# Fitting a minibinder to an Actinoplanes STAS domain

An arginine, long and positively charged, stands among the small alanines of a helix in our target, a STAS domain-containing protein from Actinoplanes. Facing it is a minibinder of 67 residues in three helices.

Target sequence: MTVPYLPLPAAENEAINVPPPSVTSSGTTALIEIGVRGRWSYELGADVSAGIRQQLVQRPSAMIIDLCELLDAEGTSLALWLATRRACTAIRPPIALALCLPARTMLDRRLRRIDPTRLPRFTTMCEARAAMTKRRKSADLTVRR

Starting binder: MKTKKELIDEVLEKYFKVFYKVSNKFKGSKLSLEEKDEKVYKFFDSPLGHDKKFDKALEKALREGRR

Computed backbone of the complex, before any changes:
């Protein structure tokens, strides 16, 4: 190949057409959902950290962080999710935490290597919600044996 | 007199600031990604280090804060 090497078009297009960064939250104290969108950066990380903190002080029963729209090619955000897991386990009563993120991303690989079983991960919000709701549904209005 | 939410918020704010400092400590270092990840993980999951102060601060906030 004598022509200058060009990166794969899909990877370049994602970098060029990254949506604006944002952090959103929704849900109730039974289940809070935090959405993170855009290119990972120090500024986005600060906004995400503040948004997580605002929800943690409510002491929800469960929290899902949706990272499916986060562009974090190198998995640089890893540390924040580990810190969030630690906070969720330290608050009493403990907060159930799950992430939603695409499989086979760098972030997914790094999370699997360092924390393979402690932080539940799903590829869709539908699966994440189902898992978090199942954990709470044992409290039937009528006691069952 | 501060509420439980206000006290928890203060503990978490300090915790996440320390967390960012540790995560940035290795920026530009020669450490591999694996080495950086392990150091960050161990710093916050260590039974002897930061974990004790953080846990105690949260316990205190829940015990002493108003509703």
């Amino acid at each position: 190949m004598t022509v200058p090497y060009l990166p794969l078009p899909a990877a370049e297009n994602e970098a060029i057409n990254v949506p604006p960064p944002s952090v959103t939250s929704s849900g109730t104290t039974a289940l809070i959902e935090i959405g993170v969108r855009g290119r990972w950066s120090y500024e986005l990380g600060a906004d995400v950290s503040a948004g997580i903190r605002q929800q943690l002080v409510q002491r929800p029963s469960a929290m899902i962080i949706d990272l499916c729209e986060l562009l974090d090619a190198e998995g640089t955000s890893l540390a924040l999710w580990l810190a969030t897991r630690r906070a969720c386990t330290a608050i009493r009563p403990p907060i159930a935490l799950a992430l939603c993120l695409p499989a086979r991303t760098m972030l997914d690989r790094r999370l699997r290597r360092i924390d393979p079983t402690r932080l539940p991960r799903f590829t869709t919000m539908c699966e994440a919600r189902a898992a978090m709701t199942k954990r709470r549904k044992s409290a039937d209005l009528t006691v069952r044996r | 007199m501060k509420t439980k939410k206000e006290l928890i918020d203060e503990v978490l704010e300090k915790y996440f600031k320390v967390f960012y400092k540790v995560s940035n400590k290795f920026k530009g270092s020669k450490l591999s990604l694996e080495e950086k990840d392990e150091k960050v993980y161990k710093f916050f999951d260590s039974p002897l280090g930061h974990d004790k102060k953080f846990d105690k601060a949260l316990e205190k906030a829940l015990r002493e804060g108003r509703r």

That arginine is target Arg86. Target residues are always marked as such, and all others belong to the binder. Every structure and every effect of a mutation here is inferred from a computed prediction rather than measured. Each trial alters the running best, initially the starting binder.

## The contact faces of the three helices

Problem 1. Imagine proline in place of Ile8 and tyrosine in place of Asp37. How does predicted affinity compare with that of the running best?

Solution. Predicted affinity is far lower. Ile8 normally rests on target Val57, while Asp37 touches target Leu78 and forms a salt bridge with target Arg110. The variant cannot be placed reliably. Proline may disrupt helix 1, and tyrosine lacks the charge for helix 2's bridge.

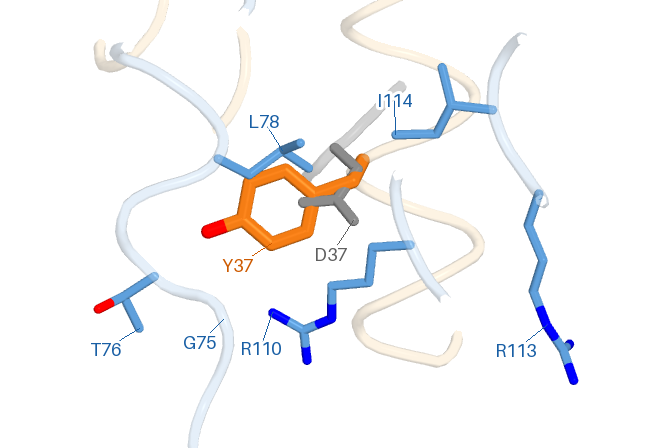
Tyrosine (orange) in place of Asp37 (gray), with target residues in blue, including Leu78, Arg110 and Ile114. Dashes in these pictures mark polar contacts in a single prediction; the text follows the consensus of the predictions, so the two can differ.

Problem 2. Do tryptophan in place of Phe16 and arginine in place of Phe19 leave predicted affinity intact?

Solution. No, predicted affinity drops. From helix 1, Phe16 nestles among target Ile52, Leu56, Leu80, Ala83 and Thr84. Tryptophan meets target Gly45, Ser49 and Leu80 as the binder shifts, perhaps because the larger ring fits poorly. Arg19 keeps target Ala79 and Ala83 but trades target Leu80 for Leu82, and may share the blame.

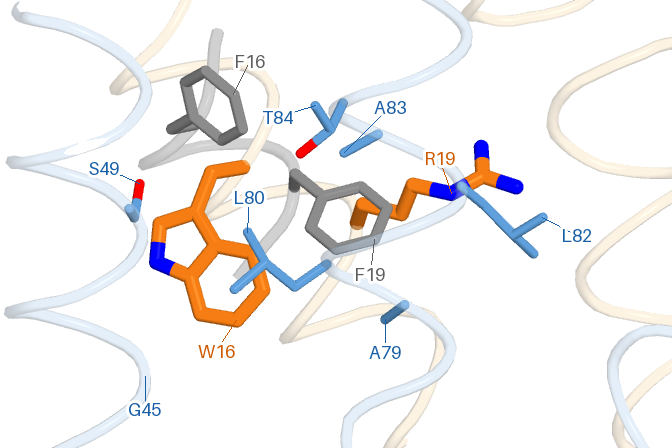
Tryptophan in place of Phe16 and arginine in place of Phe19, with target Ser49, Leu80 and Ala83.

Problem 3. Claim: glutamine in place of Asp37 and valine in place of Phe54 improve predicted binding. Agree or disagree?

Solution. Disagree; predicted binding is far worse. No dependable arrangement emerges. Glutamine cannot form the salt bridge to target Arg110, and valine is probably too short to cover target Arg86, Ala87 and Ala90 as Phe54 does from helix 3.

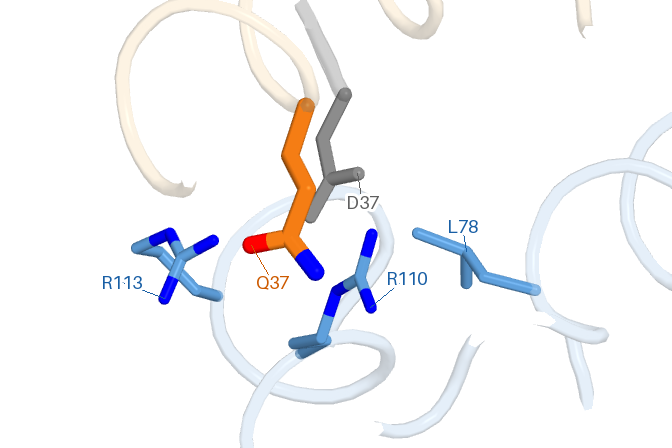
Glutamine in place of Asp37, overlaid on the earlier design's pose, with target Leu78, Arg110 and Arg113.

Problem 4. Is it deleterious to put asparagine in place of Leu12, valine in place of Phe16 and leucine in place of Phe54?

Solution. Yes, modelled binding suffers severely. Leu12 ordinarily lies against target Arg53 and Leu56, beside Phe16, but this variant's placement is uncertain. A polar amide there, with smaller side chains replacing both rings, plausibly leaves too little hydrophobic surface.

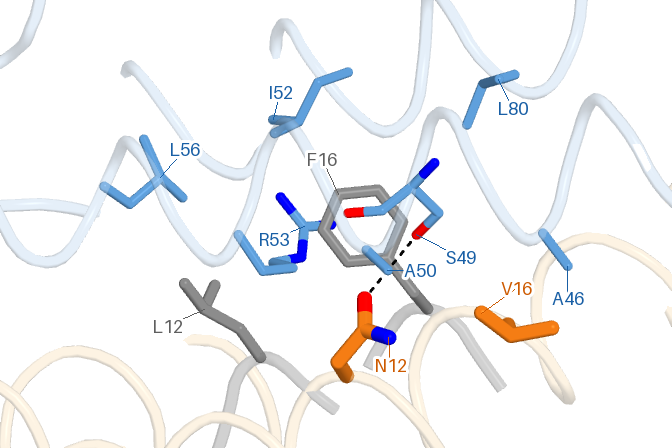
Valine in place of Phe16 and asparagine in place of Leu12, with target Ile52, Arg53, Leu56 and Leu80.

Problem 5. How is predicted binding affected by alanine in place of Phe19 and glutamine in place of Leu33?

Solution. Positively, by prediction, and both mutations enter the running best. Phe19 covers target Ala79, Leu80 and Ala83, whereas alanine only grazes the last. On helix 2, Gln33 settles against target Arg110, which leucine hardly reaches. A polar neighbour may suit that arginine, or losing the ring may ease crowding; the trial cannot separate the two.

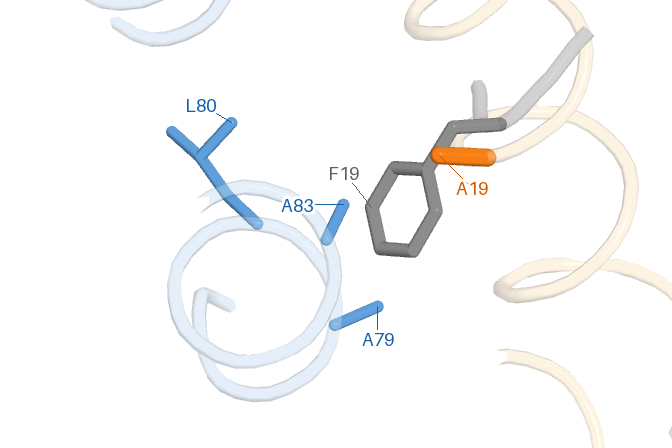
Alanine in place of Phe19, with target Ala79, Leu80 and Ala83.

## The charged rim and the hydrophobic patches

Problem 6. How would you describe the impact of aspartate in place of Glu13 and proline in place of Glu35?

Solution. Strongly negative for predicted binding. Asp13 stays against target Arg53 and adds a salt bridge, while position 35 has no lasting target contact either way. Although Phe16 and Tyr20 gain contacts, Gln33 loses target Arg110. Proline, unable to donate a backbone hydrogen bond, probably distorts helix 2.

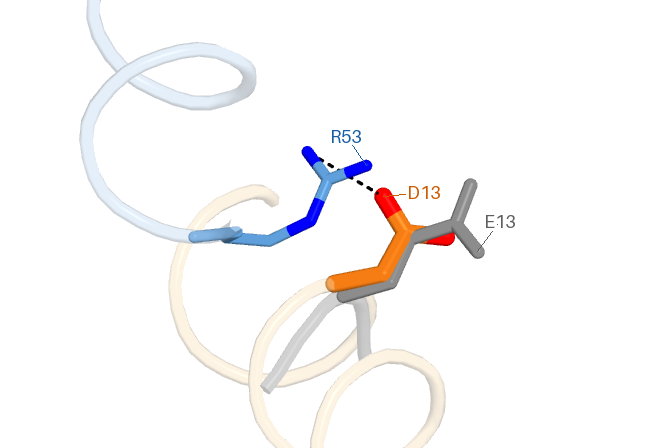
Aspartate in place of Glu13, with target Arg53.

Problem 7. Picture arginine in place of Glu34 and isoleucine in place of Leu58. How does computed affinity compare?

Solution. Computed affinity is roughly unchanged, so the running best stands. Arg34 leans on target Arg113 as glutamate does, despite their like charges. Leu58 touches target Ala90 and Ile91, and isoleucine keeps only the latter, which may be hydrophobic contact enough.

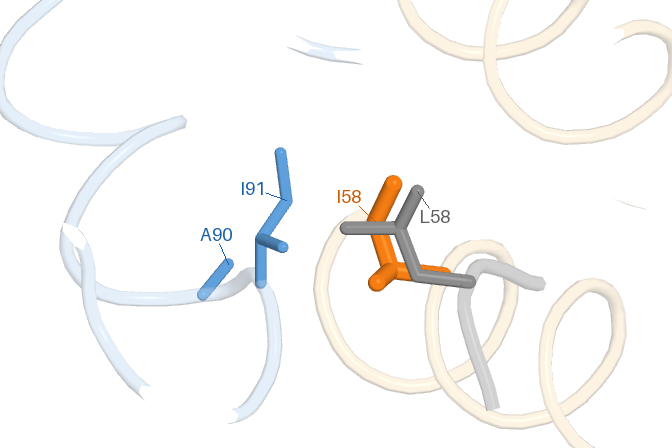
Isoleucine in place of Leu58, with target Ala90 and Ile91.

Problem 8. Does predicted affinity stay intact with lysine in place of Gln33 and glycine in place of Asp55?

Solution. No, it is predicted to drop. Position 33 leaves target Arg110, possibly repelled, and just brushes target Glu74. Glycine gives up Asp55's salt bridge to target Arg86 and may loosen helix 3. Asp37 also slips off target Ile114.

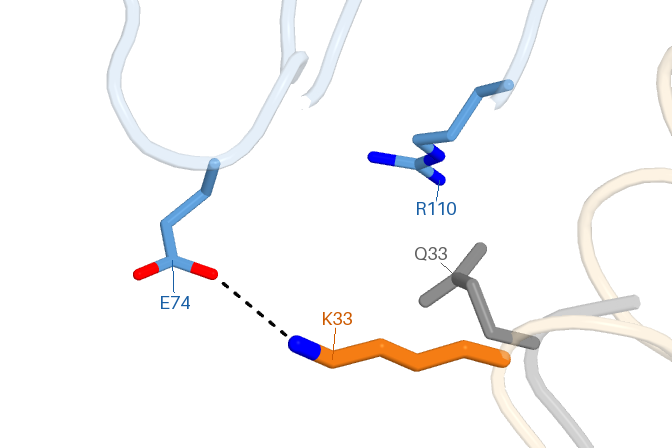
Lysine in place of Gln33, with target Glu74 and Arg110.

Problem 9. Claim: phenylalanine in place of Tyr15, tyrosine in place of Phe44 and aspartate in place of Phe54 strengthen modelled binding. Do you agree?

Solution. Disagree; modelled binding is far weaker. Ring 15 keeps target Ala83 and Arg86 and adds target Ala87. Ring 44, on helix 2, leaves target Ala79 but stays on target Leu82 and Ala83. Asp54, however, loses the phenylalanine's hold on target Ala87 and Ala90. A charge facing those alanines is the likeliest culprit, and new contacts elsewhere do not compensate.

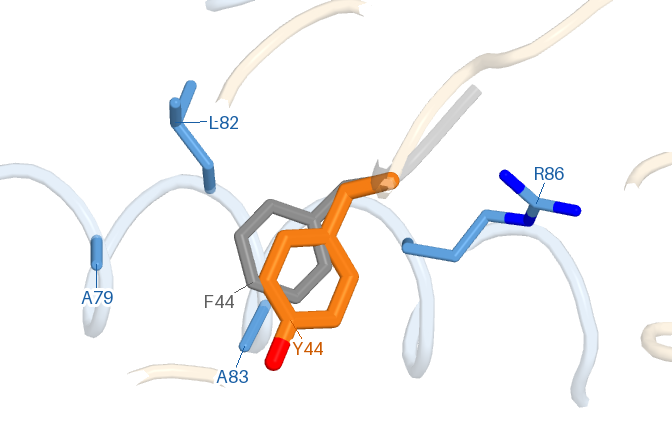
Tyrosine in place of Phe44, with target Ala79, Leu82, Ala83 and Arg86.

Problem 10. Are glycine in place of Ile8, aspartate in place of Glu35 and aspartate in place of Phe44 deleterious together?

Solution. Yes, predicted binding falls steeply. The complex has no trustworthy structure, so we reason from the old contacts. Glycine removes the side chain covering target Val57, and Asp44 offers charge where a ring covers target Ala79, Leu82 and Ala83. Glu35 has no stable contact to lose.

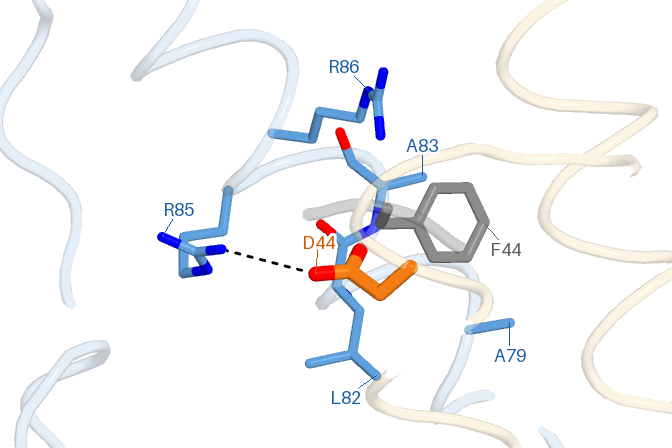
Aspartate in place of Phe44, with target Ala79, Leu82, Ala83 and Arg86.

Problem 11. How does computed binding respond to aspartate in place of Glu34, glutamate in place of Asp37 and glutamine in place of Asp55?

Solution. Very negatively, as computed. Asp34 gains a salt bridge to target Arg113, and Glu37 keeps the one to target Arg110 but leaves target Leu78 and Ile114. Gln55 drops the bridge to target Arg86. Tyr41 also loses target Leu82 and Asp115, along with its hydrogen bond to target Arg118. Side-chain length on helix 2 seems to matter even when charge is preserved.

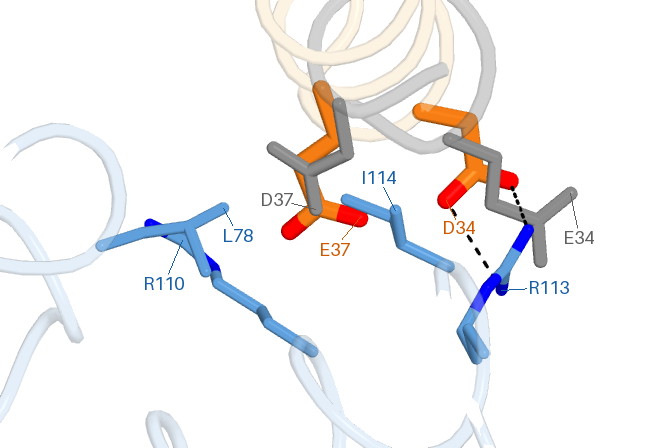
Glutamate in place of Asp37 and aspartate in place of Glu34, with target Leu78, Arg110, Arg113 and Ile114.

Problem 12. What is the impact of leucine in place of Phe26, lysine in place of Gln33 and isoleucine in place of Leu58?

Solution. Negative for predicted binding. Position 26 has no regular target partner before or after, and Ile58 retains target Ala90 and Ile91. Lys33 abandons target Arg110 for a salt bridge with target Glu74. Since trial 8 shares this lysine, suspicion falls there, though neither trial isolates it.

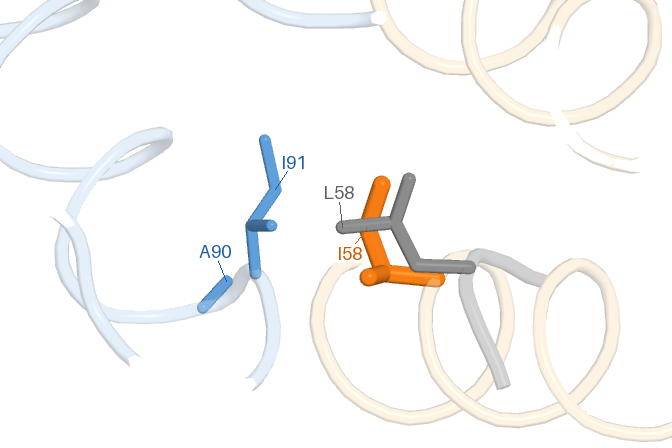
Isoleucine in place of Leu58, with target Ala90 and Ile91.

## The loop after helix 2 and the surrounding helices

Problem 13. Imagine phenylalanine in place of Tyr15, glutamate in place of Pro47 and serine in place of Leu48. How does expected affinity compare?

Solution. Expected affinity is higher, and all three mutations join the running best. Phe15 meets target Ala83 and Arg86 as tyrosine does. In the loop, Glu47 newly reaches target Arg118, while position 48 remains unengaged. Phe44 loses its backbone hydrogen bond to target Arg86. An acid near the arginine and a more polar loop may help, but the credit belongs to the set.

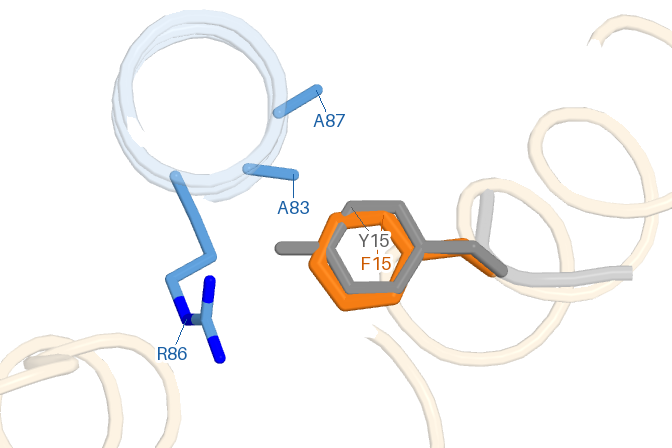
Phenylalanine in place of Tyr15, with target Ala83, Arg86 and Ala87.

Problem 14. Do aspartate in place of Glu13 and lysine in place of Glu38 leave predicted affinity intact?

Solution. Yes, predicted affinity is about the same, and neither is carried forward. Asp13 again adds a salt bridge to target Arg53, and position 38 only skims target Ile114 with either charge. This supports blaming the proline in trial 6.

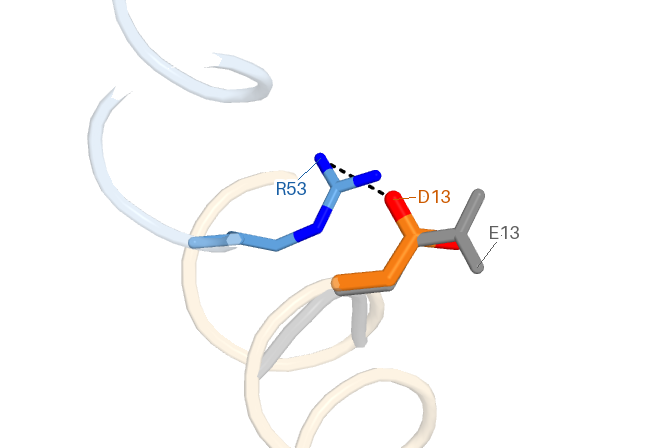
Aspartate in place of Glu13, with target Arg53.

Problem 15. Claim: asparagine in place of Phe15, lysine in place of Ser46 and isoleucine in place of Leu58 improve predicted binding. Agree or disagree?

Solution. Disagree; predicted binding is about equal, and the running best stays. Asn15 replaces ring packing with hydrogen bonds to target Arg86 and the backbone of target Ala83, while Ile58 keeps leucine's partners. The new bonds may offset several losses: position 46's contact and Asp55's bridge with target Arg86, Phe16's contact with target Leu56, and Asp37's with target Ile114.

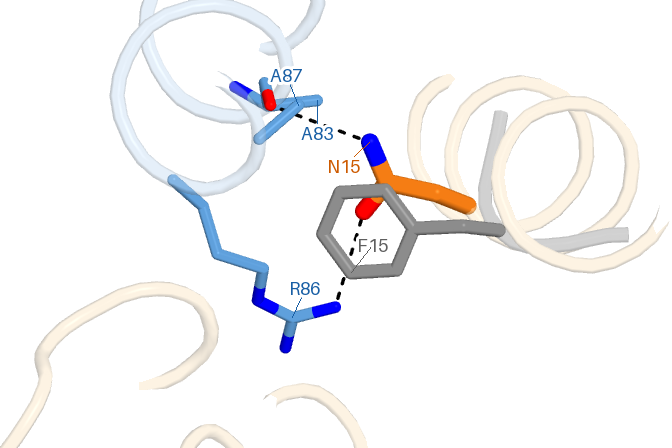
Asparagine in place of Phe15, with target Ala83, Arg86 and Ala87.

Problem 16. Is it deleterious to have glutamine in place of Glu34, aspartate in place of Glu47 and glutamine in place of Asp55?

Solution. No, it is predicted to be neutral, and the running best is unchanged. Gln34 still lies on target Arg113, the shorter Asp47 loses target Arg118, and Gln55 only grazes target Arg86 and Ala90. Neither Glu47's contact nor Asp55's bridge seems essential, which points toward helix 2 as the trouble in trial 11.

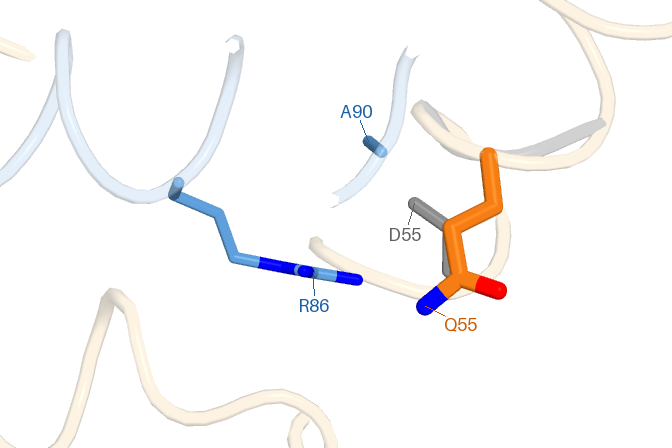
Glutamine in place of Asp55, with target Arg86 and Ala90.

## The edges of the interface

Problem 17. How is modelled binding affected by lysine in place of Tyr20 and aspartate in place of His50?

Solution. Modelled binding hardly changes, and neither mutation is kept. Lys20 lies against target Tyr42 as tyrosine does and adds a hydrogen bond, so its long chain apparently substitutes for the ring. Loop position 50 has no persistent target contact in either form.

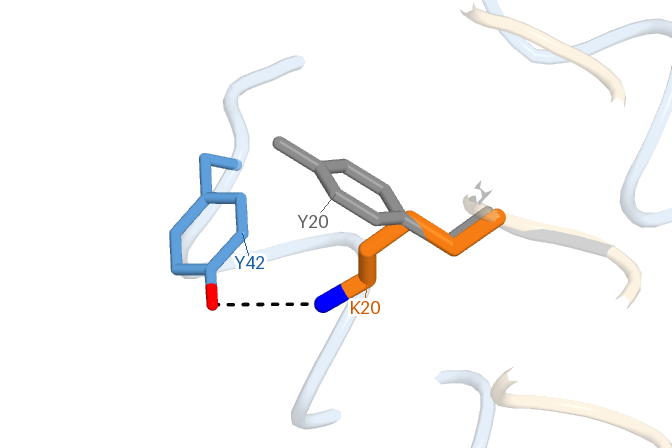
Lysine in place of Tyr20, with target Tyr42.

Problem 18. How would you describe the impact of tryptophan in place of Lys5 and threonine in place of Leu58?

Solution. Strongly negative for predicted binding. Trp5 keeps target Val57 but loses lysine's hydrogen bond to target Gln58. The smaller, more polar Thr58 leaves target Ile91 and scarcely reaches target Ala90. Among other shifts, Leu62 loses target Arg59 and Phe16 trades target Leu56 for Ser49. Either mutation could loosen this end of the interface.

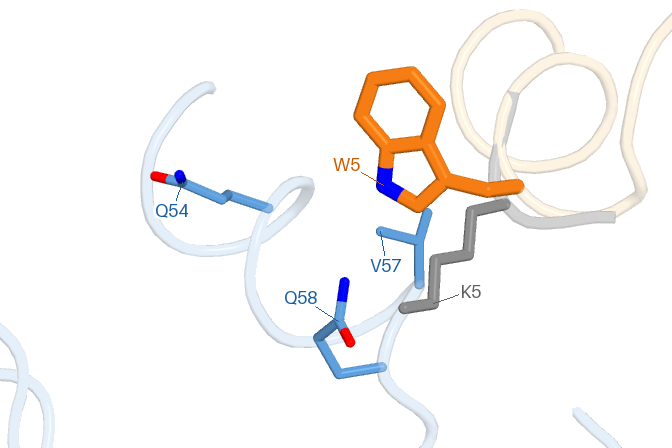
Tryptophan in place of Lys5, with target Gln54, Val57 and Gln58.

## The whole interface

The overall best comes from trial 13 and is predicted to bind far better than the start. It carries Ala19 and Gln33 from trial 5, plus Phe15, Glu47 and Ser48.

Final binder: MKTKKELIDEVLEKFFKVAYKVSNKFKGSKLSQEEKDEKVYKFFDSESGHDKKFDKALEKALREGRR

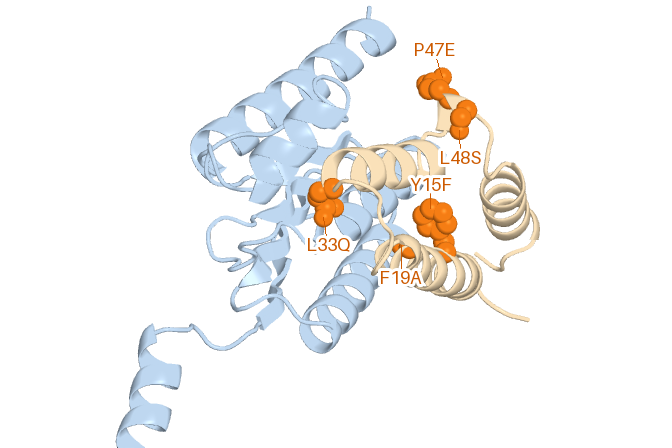
The final complex, with the target pale blue, the binder pale orange and side chains that differ from the start as orange spheres.

What does this target want? Because the mutations come in groups, each preference is an inference. The predictions favor a hydrophobic centre: Ile8 and Leu12 along target Val57 and Leu56, Phe16 against target Leu56 and Leu80, Phe44 on target Leu82 and Ala83, Phe54 over target Ala87 and Ala90, and leucine or isoleucine at 58 beside target Ile91.

Around that centre, they favor Asp37 and Gln33 at target Arg110, with Tyr41 hydrogen-bonded to target Arg118 and Lys5 to target Gln58. Alanine suffices at 19, and positions 13, 15, 20, 34 and 38 accept some variety. The predictions argue against proline within helices, lysine at 33, replacing Asp37, and shrinking, enlarging or charging the central hydrophobic side chains. An added salt bridge is no assurance of better predicted binding, especially when packing is lost.